# Fitting a nanobody to the strands of a DUF1659 domain

A site built largely from β-strands poses two chemical problems at once. Its exposed backbone needs hydrogen-bond partners at the right distance and angle, while the side chains alongside need a surface that matches their shape and charge. Here the site belongs to a DUF1659 domain-containing protein from Bacillota, and the binder is a nanobody. All structures and binding outcomes are computed, and none is measured.

Target sequence: MAGWGGDFMAVDAIPVTSVLVARFAVGLDGEGNPVFRTRRWSNVKPEAADQAVYDAALALAGLQVHPLNAVQRQVTSELVEA

Starting nanobody: EVQLLESGGGEVQPGGSLRLSCAASGFTFSLYYMSWYRQAPGKQREWVSIILILGSTFYAESVKGRFTISRDNAKNTLYLQMSSLRAEDTAVYYCARYEQKDEDEYRGRADYWGQGTLVTVKP

In silico complex, binder last:
């Protein structure tokens, strides 16, 4: 399976957690500086497609009035020998 | 290094139009909120407009309906289309990039600025 000596070791990244992060602009101060708020949902399946996660973020953003500024996905992976 | 280079300023008659550009380099432009600010002689710098990462735009009341902010992420360029210009719009206009933080709530803070481009609207 694995090569040894001068070769690269084979390492796989196995996603184990996935967090949806949505960033909202919740206002402007009196000097025009934006105020941002971050919402996180930690129940995202690690194997869910990025498009499905993005669509969920848009649906959740539709339940509130602040402009959605960014959608991110934080993934934690375990690095293991193949 | 981060660089922001404004251009497009000049002299214009009242009621005229100008388009400002800000060429960005040294960072992944599409991942940052961007703003225009301006500073008239003897005045404090004031915010003009912001464009968010997903394209939402906001404007100072004094420029609503006359100015349009936009971005072209493929060209790493921020724009300000100015119309119906007035003498009070005379200022040095600055492009600004906002610091990004991974915090639940924070105020935006511009962390890089261009050198500015002068817009003069004749009286």
């Amino acid at each position: 399976m694995a090569g040894w000596g001068g070769d690269f070791m084979a390492v796989d990244a196995i996603p184990v957690t996935s967090v949806l992060v949505a960033r909202f602009a919740v206002g402007l101060d009196g000097e025009g500086n934006p105020v941002f708020r971050t919402r996180r949902w930690s129940n995202v399946k690690p194997e869910a497609a990025d498009q499905a996660v993005y669509d969920a973020a848009l649906a959740l953003a539709g339940l509130q009035v602040h402009p959605l500024n960014a959608v991110q996905r934080q993934v934690t992976s375990e690095l293991v020998e193949a | 290094e981060v660089q922001l280079l404004e251009s497009g300023g000049g002299e214009v008659q009242p009621g005229g139009s100008l388009r400002l550009s800000c060429a960005a380099s040294g960072f992944t432009f599409s991942l940052y909120y961007m703003s225009w600010y301006r500073q008239a002689p003897g005045k404090q710098r004031e915010w003009v407009s912001i464009i968010l990462i997903l394209g939402s735009t906001f404007y100072a009341e004094s420029v609503k309906g006359r100015f349009t902010i936009s971005r072209d992420n493929a060209k790493n360029t921020l724009y300000l289309q100015m119309s119906s210009l007035r003498a009070e719009d005379t200022a040095v206009y600055y492009c600004a990039r906002y610091e990004q933080k991974d915090e639940d709530e924070y105020r935006g803070r511009a962390d890089y600025w261009g050198q500015g481009t002068l817009v003069t609207v004749k009286p």

Numbering is sequential along each chain and follows no antibody scheme. In the starting design, our first lead, CDR3 pairs with the backbone of target P34, F36 and T38, flanked by salt bridges. CDR2 lies against target P67 to N69, and framework W47 covers target L28 and G32.

## Round 1: K101->P and E103->D

The model says K101->P with E103->D weakens the interface. In the current lead, these CDR3 residues hydrogen-bond through their backbones to target R23 and T38, respectively. The variant has no reliable pose. Proline restricts the backbone and aspartate shortens the side chain, but I cannot separate their effects.

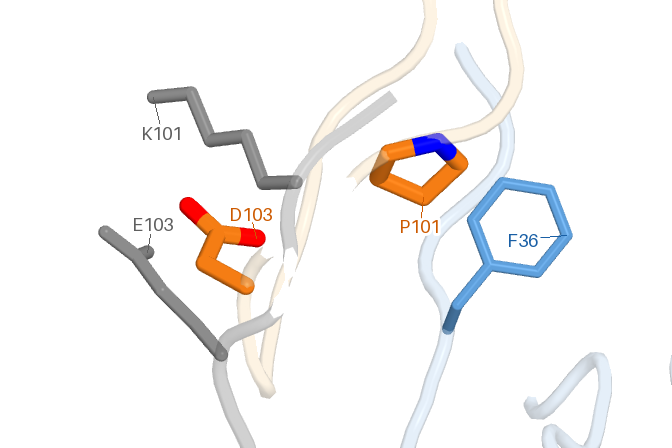
Binder K101->P and E103->D near target F36, with old side chains in gray, new ones in orange and target residues in blue. Dashes in these pictures mark polar contacts in a single prediction; the text goes by what most predictions agree on, which may be fewer bonds.

## Round 2: L54->N and Y98->H

In the variant with L54->N and Y98->H, the predicted interaction is weaker. Binder L54 in CDR2 normally rests against target L68 and N69, and Y98 in CDR3 against target P34. Both replacements are more polar and could spoil that packing, though the complex is too uncertain to show it.

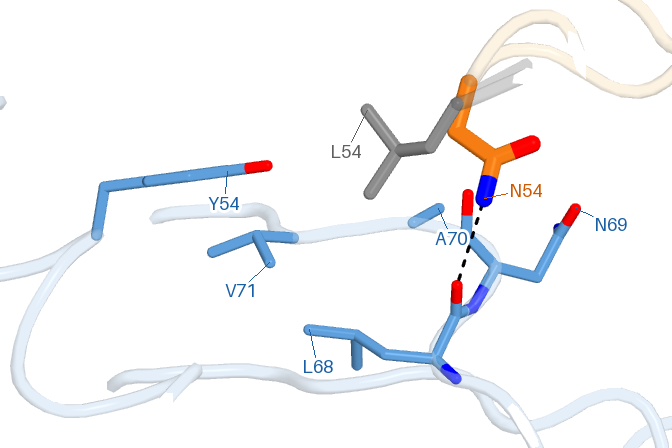
Binder L54->N beside target Y54, L68, N69, A70 and V71.

## Round 3: Y33->P and E105->G

With Y33->P and E105->G, the nanobody is expected to bind much like the current lead, which stays. In CDR1, P33 gives up the tyrosine's packing on target F36 and only grazes N69. In CDR3, G105 loses the salt bridge to target R37 and most of the contact with V35. Binder E103 also loses its bond to target T38, while D104 now reaches the T38 backbone with its side chain instead of its main chain. The contacts do not explain why this costs so little.

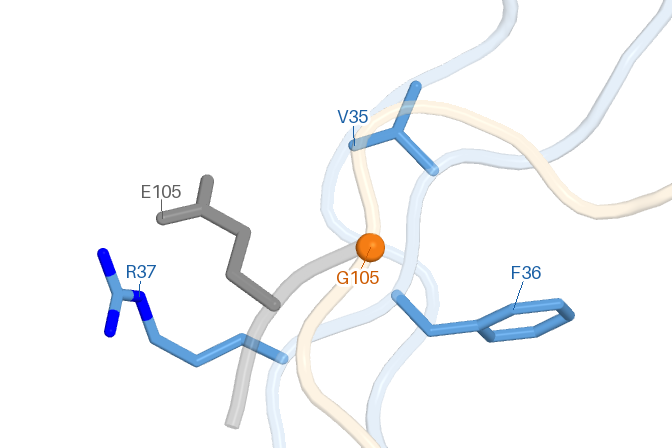
Binder E105->G opposite target V35, F36 and R37.

## Round 4: L54->M

The model says L54->M leaves the interface about as strong as before. Methionine keeps the leucine's contacts with target L68 and N69 and also reaches the target's own Y54, in a helix. The extra reach brings no clear advantage, so leucine stays.

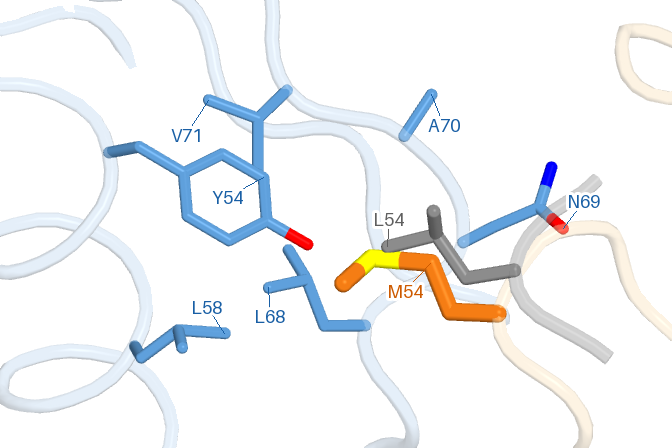
Binder L54->M among target Y54, L58, L68 and N69.

## Round 5: Y106->L

In the Y106->L variant, the computed interaction weakens. Binder Y106 in CDR3 both pairs with the backbone of target F36 and packs against that residue. Leucine could make the same backbone bond, so I suspect the missing ring, but there is no trustworthy pose to check.

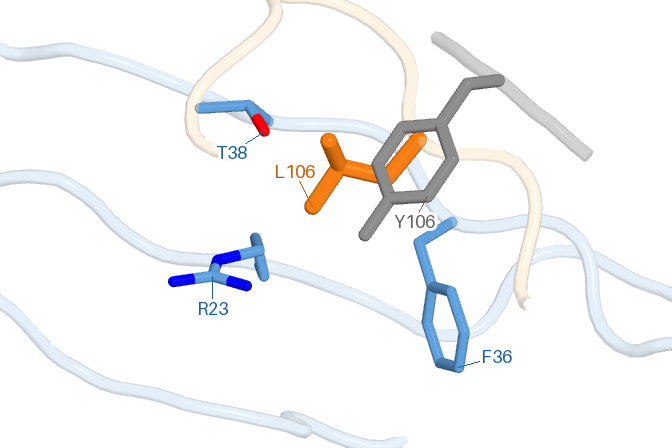
Binder Y106->L with target R23, F36 and T38.

## Round 6: K101->W

With K101->W, the nanobody is predicted to bind more loosely. The lysine's backbone bonds to target R23, and the tryptophan variant cannot be placed with confidence. Both variants that alter K101 fare worse, so this part of CDR3 may prefer a flexible, polar residue.

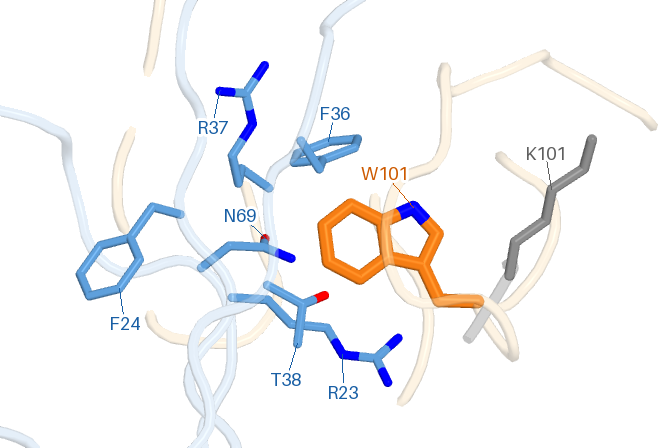
Binder K101->W near target R23, F36, R37 and T38.

## Round 7: L52->H

The model says L52->H weakens the interface. Binder L52 in CDR2 lies against target N69. A flat, polar imidazole may fit there less well than leucine, although the variant's contacts are unresolved. The starting design remains the current lead.

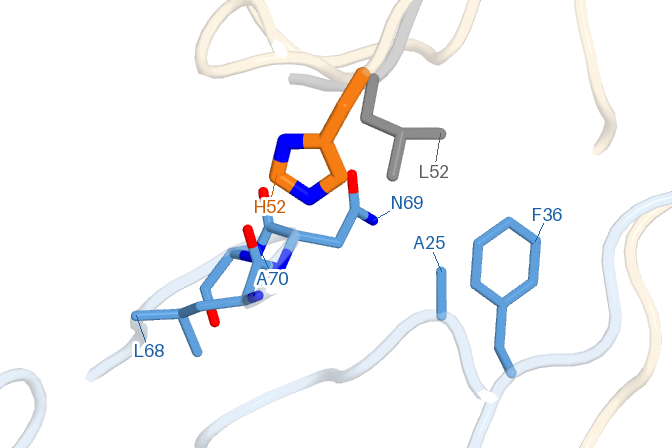
Binder L52->H, laid onto the earlier design's pose, with target A25, F36, L68, N69 and A70.

## Round 8: L54->I and G108->S

In the variant with L54->I and G108->S, the predicted interaction is far stronger, and it becomes the current lead. Binder I54 keeps target L68 and N69, reaches target Y54 and adds a main-chain hydrogen bond with N69. In CDR3, S108 retains the glycine's backbone pairing with target P34 and now packs against P34 and F36.

Nearby, binder Y98 gains packing on target G32, D104 on target T38, and R107 bonds to the backbone of target N33. Binder F58 loses target L28, and E103 its bond to target T38. Both loops seem better seated, but neither mutation can take the credit alone.

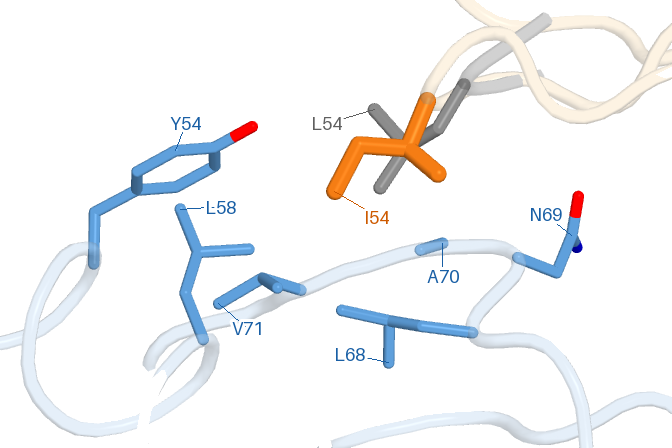
Binder L54->I among target Y54, L58, L68 and N69.

## Round 9: Y98->L

With Y98->L, the nanobody is expected to bind far more loosely. In the current lead, Y98 lies on target G32 and P34 and hydrogen-bonds to the G32 backbone. Leucine has neither the ring nor the hydroxyl for that job, a plausible reason for the loss, though the variant yields no dependable pose.

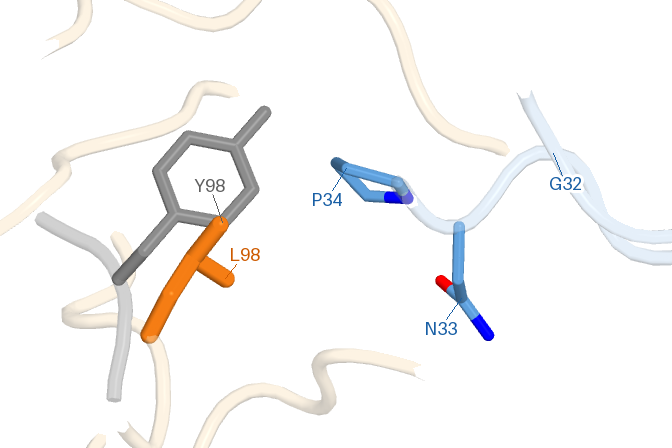
Binder Y98->L beside target G32, N33 and P34.

## Round 10: A110->P

The model says A110->P strengthens the interface, and it is carried forward. Alanine and proline alike only brush target N33. Elsewhere, binder F58 regains target L28 and binder Y33 loses a contact with target P34. These shifts explain little, and my guess is that proline steadies CDR3 in a useful conformation.

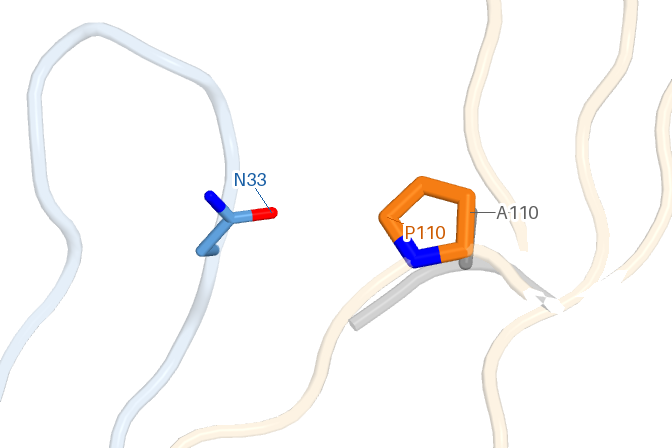
Binder A110->P next to target N33.

## Round 11: S108->R

In the S108->R variant, the modelled interaction is far weaker. Serine sits close against target P34 and F36 while its backbone pairs with P34. Arginine probably needs more room than this arrangement allows, although the prediction is too uncertain to show a clash.

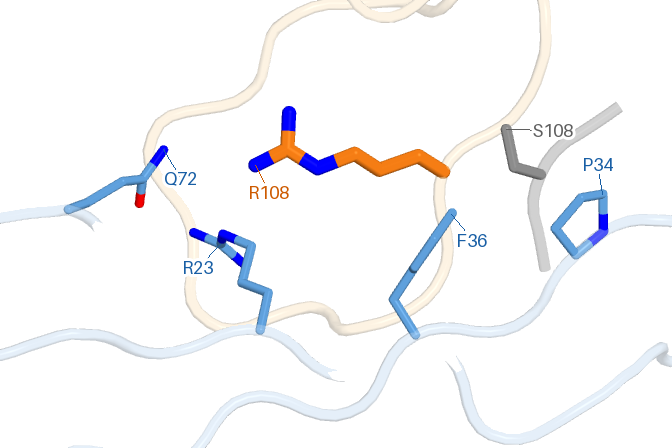
Binder S108->R with target R23, P34, F36 and Q72.

## Round 12: Y33->Q

With Y33->Q, predicted binding is about that of the current lead, which stays. Glutamine packs on target F36 as tyrosine does, so that contact needs no aromatic ring. In CDR2, L52 loses its packing on target F36 and N69, and I53 its packing on N69, at no evident net cost.

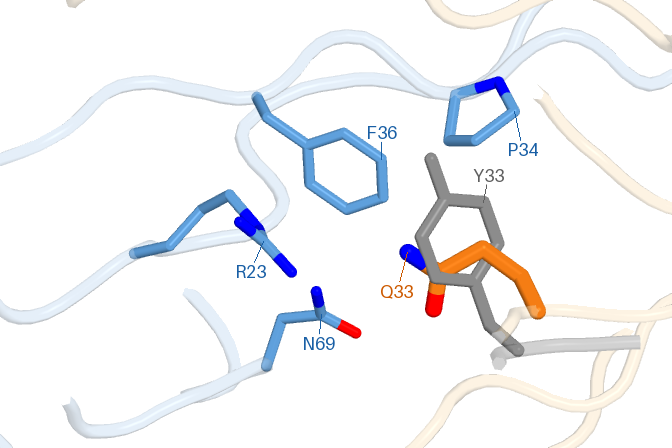
Binder Y33->Q near target R23, P34, F36 and N69.

## Round 13: Y33->V

The model says Y33->V strengthens the interface, and valine joins the current lead. It still touches target F36, while binder I53, E105 and R107 gain packing on target A70, V35 and D29, respectively. Binder D102 loses its salt bridge to target R23. A compact nonpolar side chain may let the surrounding loops settle closer.

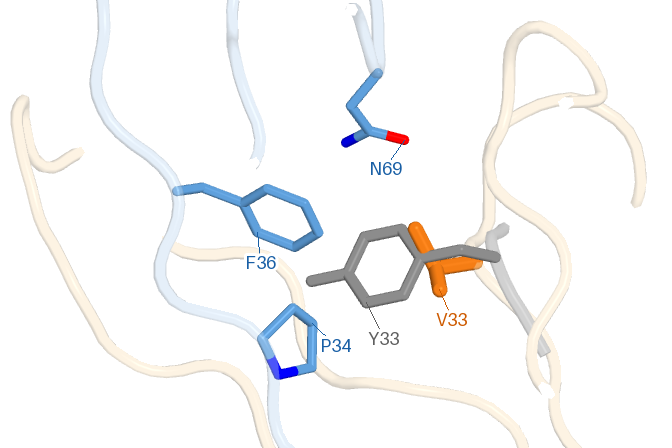
Binder Y33->V facing target P34, F36 and N69.

## Round 14: I53->M

In the I53->M variant, the predicted interaction is preserved, and isoleucine stays. Either CDR2 residue packs on target N69 and A70 and bonds to N69 through its backbone, which may explain the tolerance. Binder I54 gains contact with target A70 but loses its main-chain bond with N69.

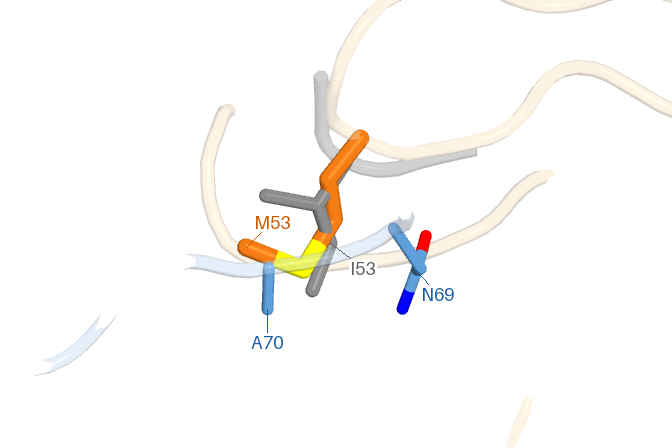
Binder I53->M against target N69 and A70.

## Round 15: I50->L

With I50->L, the nanobody is expected to bind much like the current lead. Both isomers give target P34 a nonpolar surface on CDR2, and the only loss is the packing of binder I53 on target A70. The mutation is not kept.

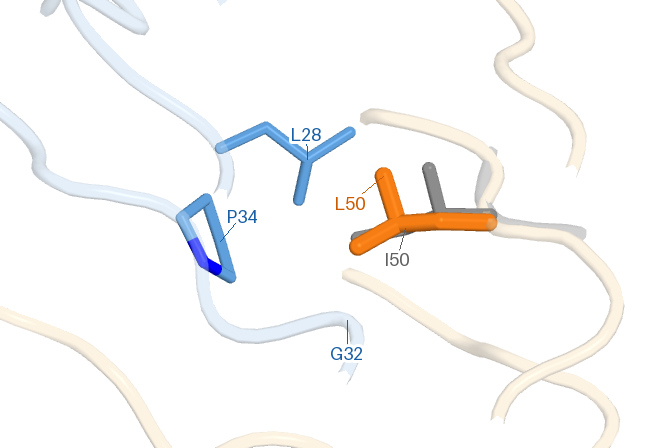
Binder I50->L with target L28, G32 and P34.

## Round 16: R109->E

The model says R109->E leaves the strength of the interface about unchanged, so arginine stays. R109 in CDR3 packs on target N33, which glutamate only skims, and binder R107 loses its packing on target D29. Tolerance of a full reversal suggests that charge matters little at position 109.

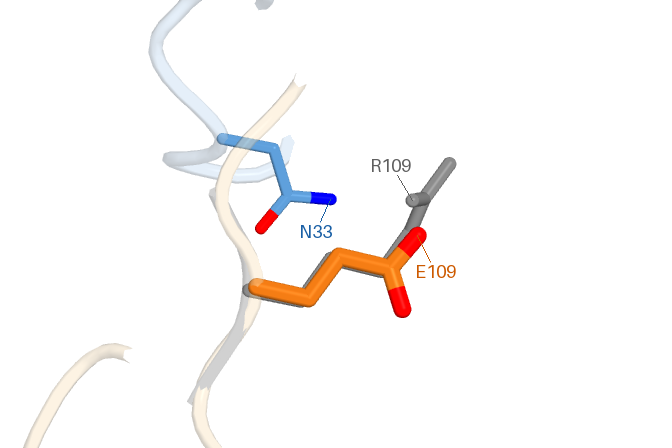
Binder R109->E beside target N33.

## Round 17: E105->W and S108->M

In the variant with E105->W and S108->M, the computed interaction is far weaker. W105 trades the salt bridge with target R37 for packing on V26, V35 and R37, while M108 keeps the serine's contacts with target P34 and F36. Binder V33 loses target F36, I53 loses target A70, and D104 loses a bond to target T38, although I54, D102 and E103 gain contacts with target A70, R23 and T38.

These exchanges do not explain so large a drop. Bulk at position 108 would fit the arginine result, but tryptophan may contribute too.

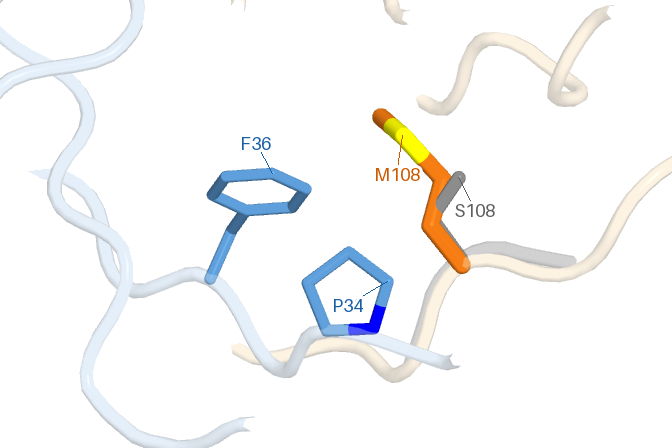
Binder S108->M against target P34 and F36.

## Round 18: V33->S

With V33->S, the nanobody is predicted to bind more loosely, so valine stays. Serine hydrogen-bonds to target N69 but gives up the packing on F36. Binder I53 also loses target A70, and R109 loses target N33. Small size alone is apparently not enough, and the new bond does not seem to repay the lost packing.

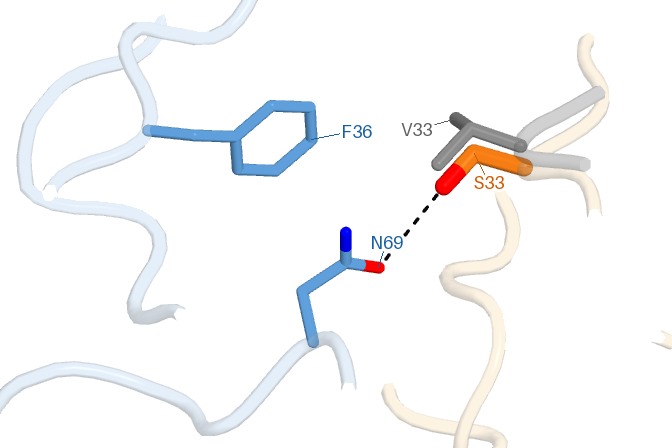
Binder V33->S near target F36 and N69.

## The design with Y33->V, L54->I, G108->S and A110->P

The best design of the series is the lead from round 13, which carries these four mutations and is predicted to bind far better than the start.

Final nanobody: EVQLLESGGGEVQPGGSLRLSCAASGFTFSLYVMSWYRQAPGKQREWVSIILIIGSTFYAESVKGRFTISRDNAKNTLYLQMSSLRAEDTAVYYCARYEQKDEDEYRSRPDYWGQGTLVTVKP

Its interface is modelled with confidence. CDR3 follows the target strand, CDR2 holds target N69 and its neighbours, and framework Y37 and W47 meet the target loop around E31.

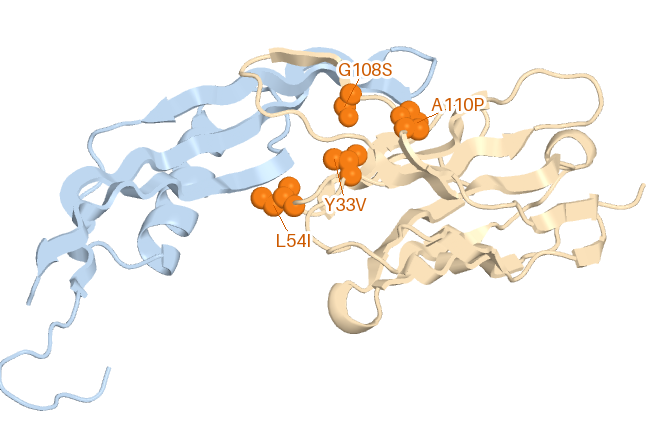
The whole final complex, with the target in pale blue, the binder in pale orange and the side chains that differ from the start as orange spheres.

## What this target wants from a binder

The predictions favor a CDR3 that pairs its backbone with the target's, with binder D104, Y106 and S108 opposite target T38, F36 and P34. They favor tyrosine at 98 and 106, a small residue at 108 and proline at 110. Binder D104, E105 and R107 add salt bridges to target R40, R37 and D29, although the E105 bridge appears dispensable in one double mutant.

Around that core, the models prefer aliphatic side chains: valine at 33 against target F36, leucine at 52 against F36 and N69, and isoleucine at 54 against L68 and N69. The benefit of I54 is seen only together with S108. Binder positions 50 and 53 accept similar hydrophobic residues, and 109 accepts either charge.

The predictions argue most strongly against leucine at 98 and long side chains at 108. They also disfavor leucine at 106, histidine at 52, tryptophan at 101 and serine in place of valine at 33.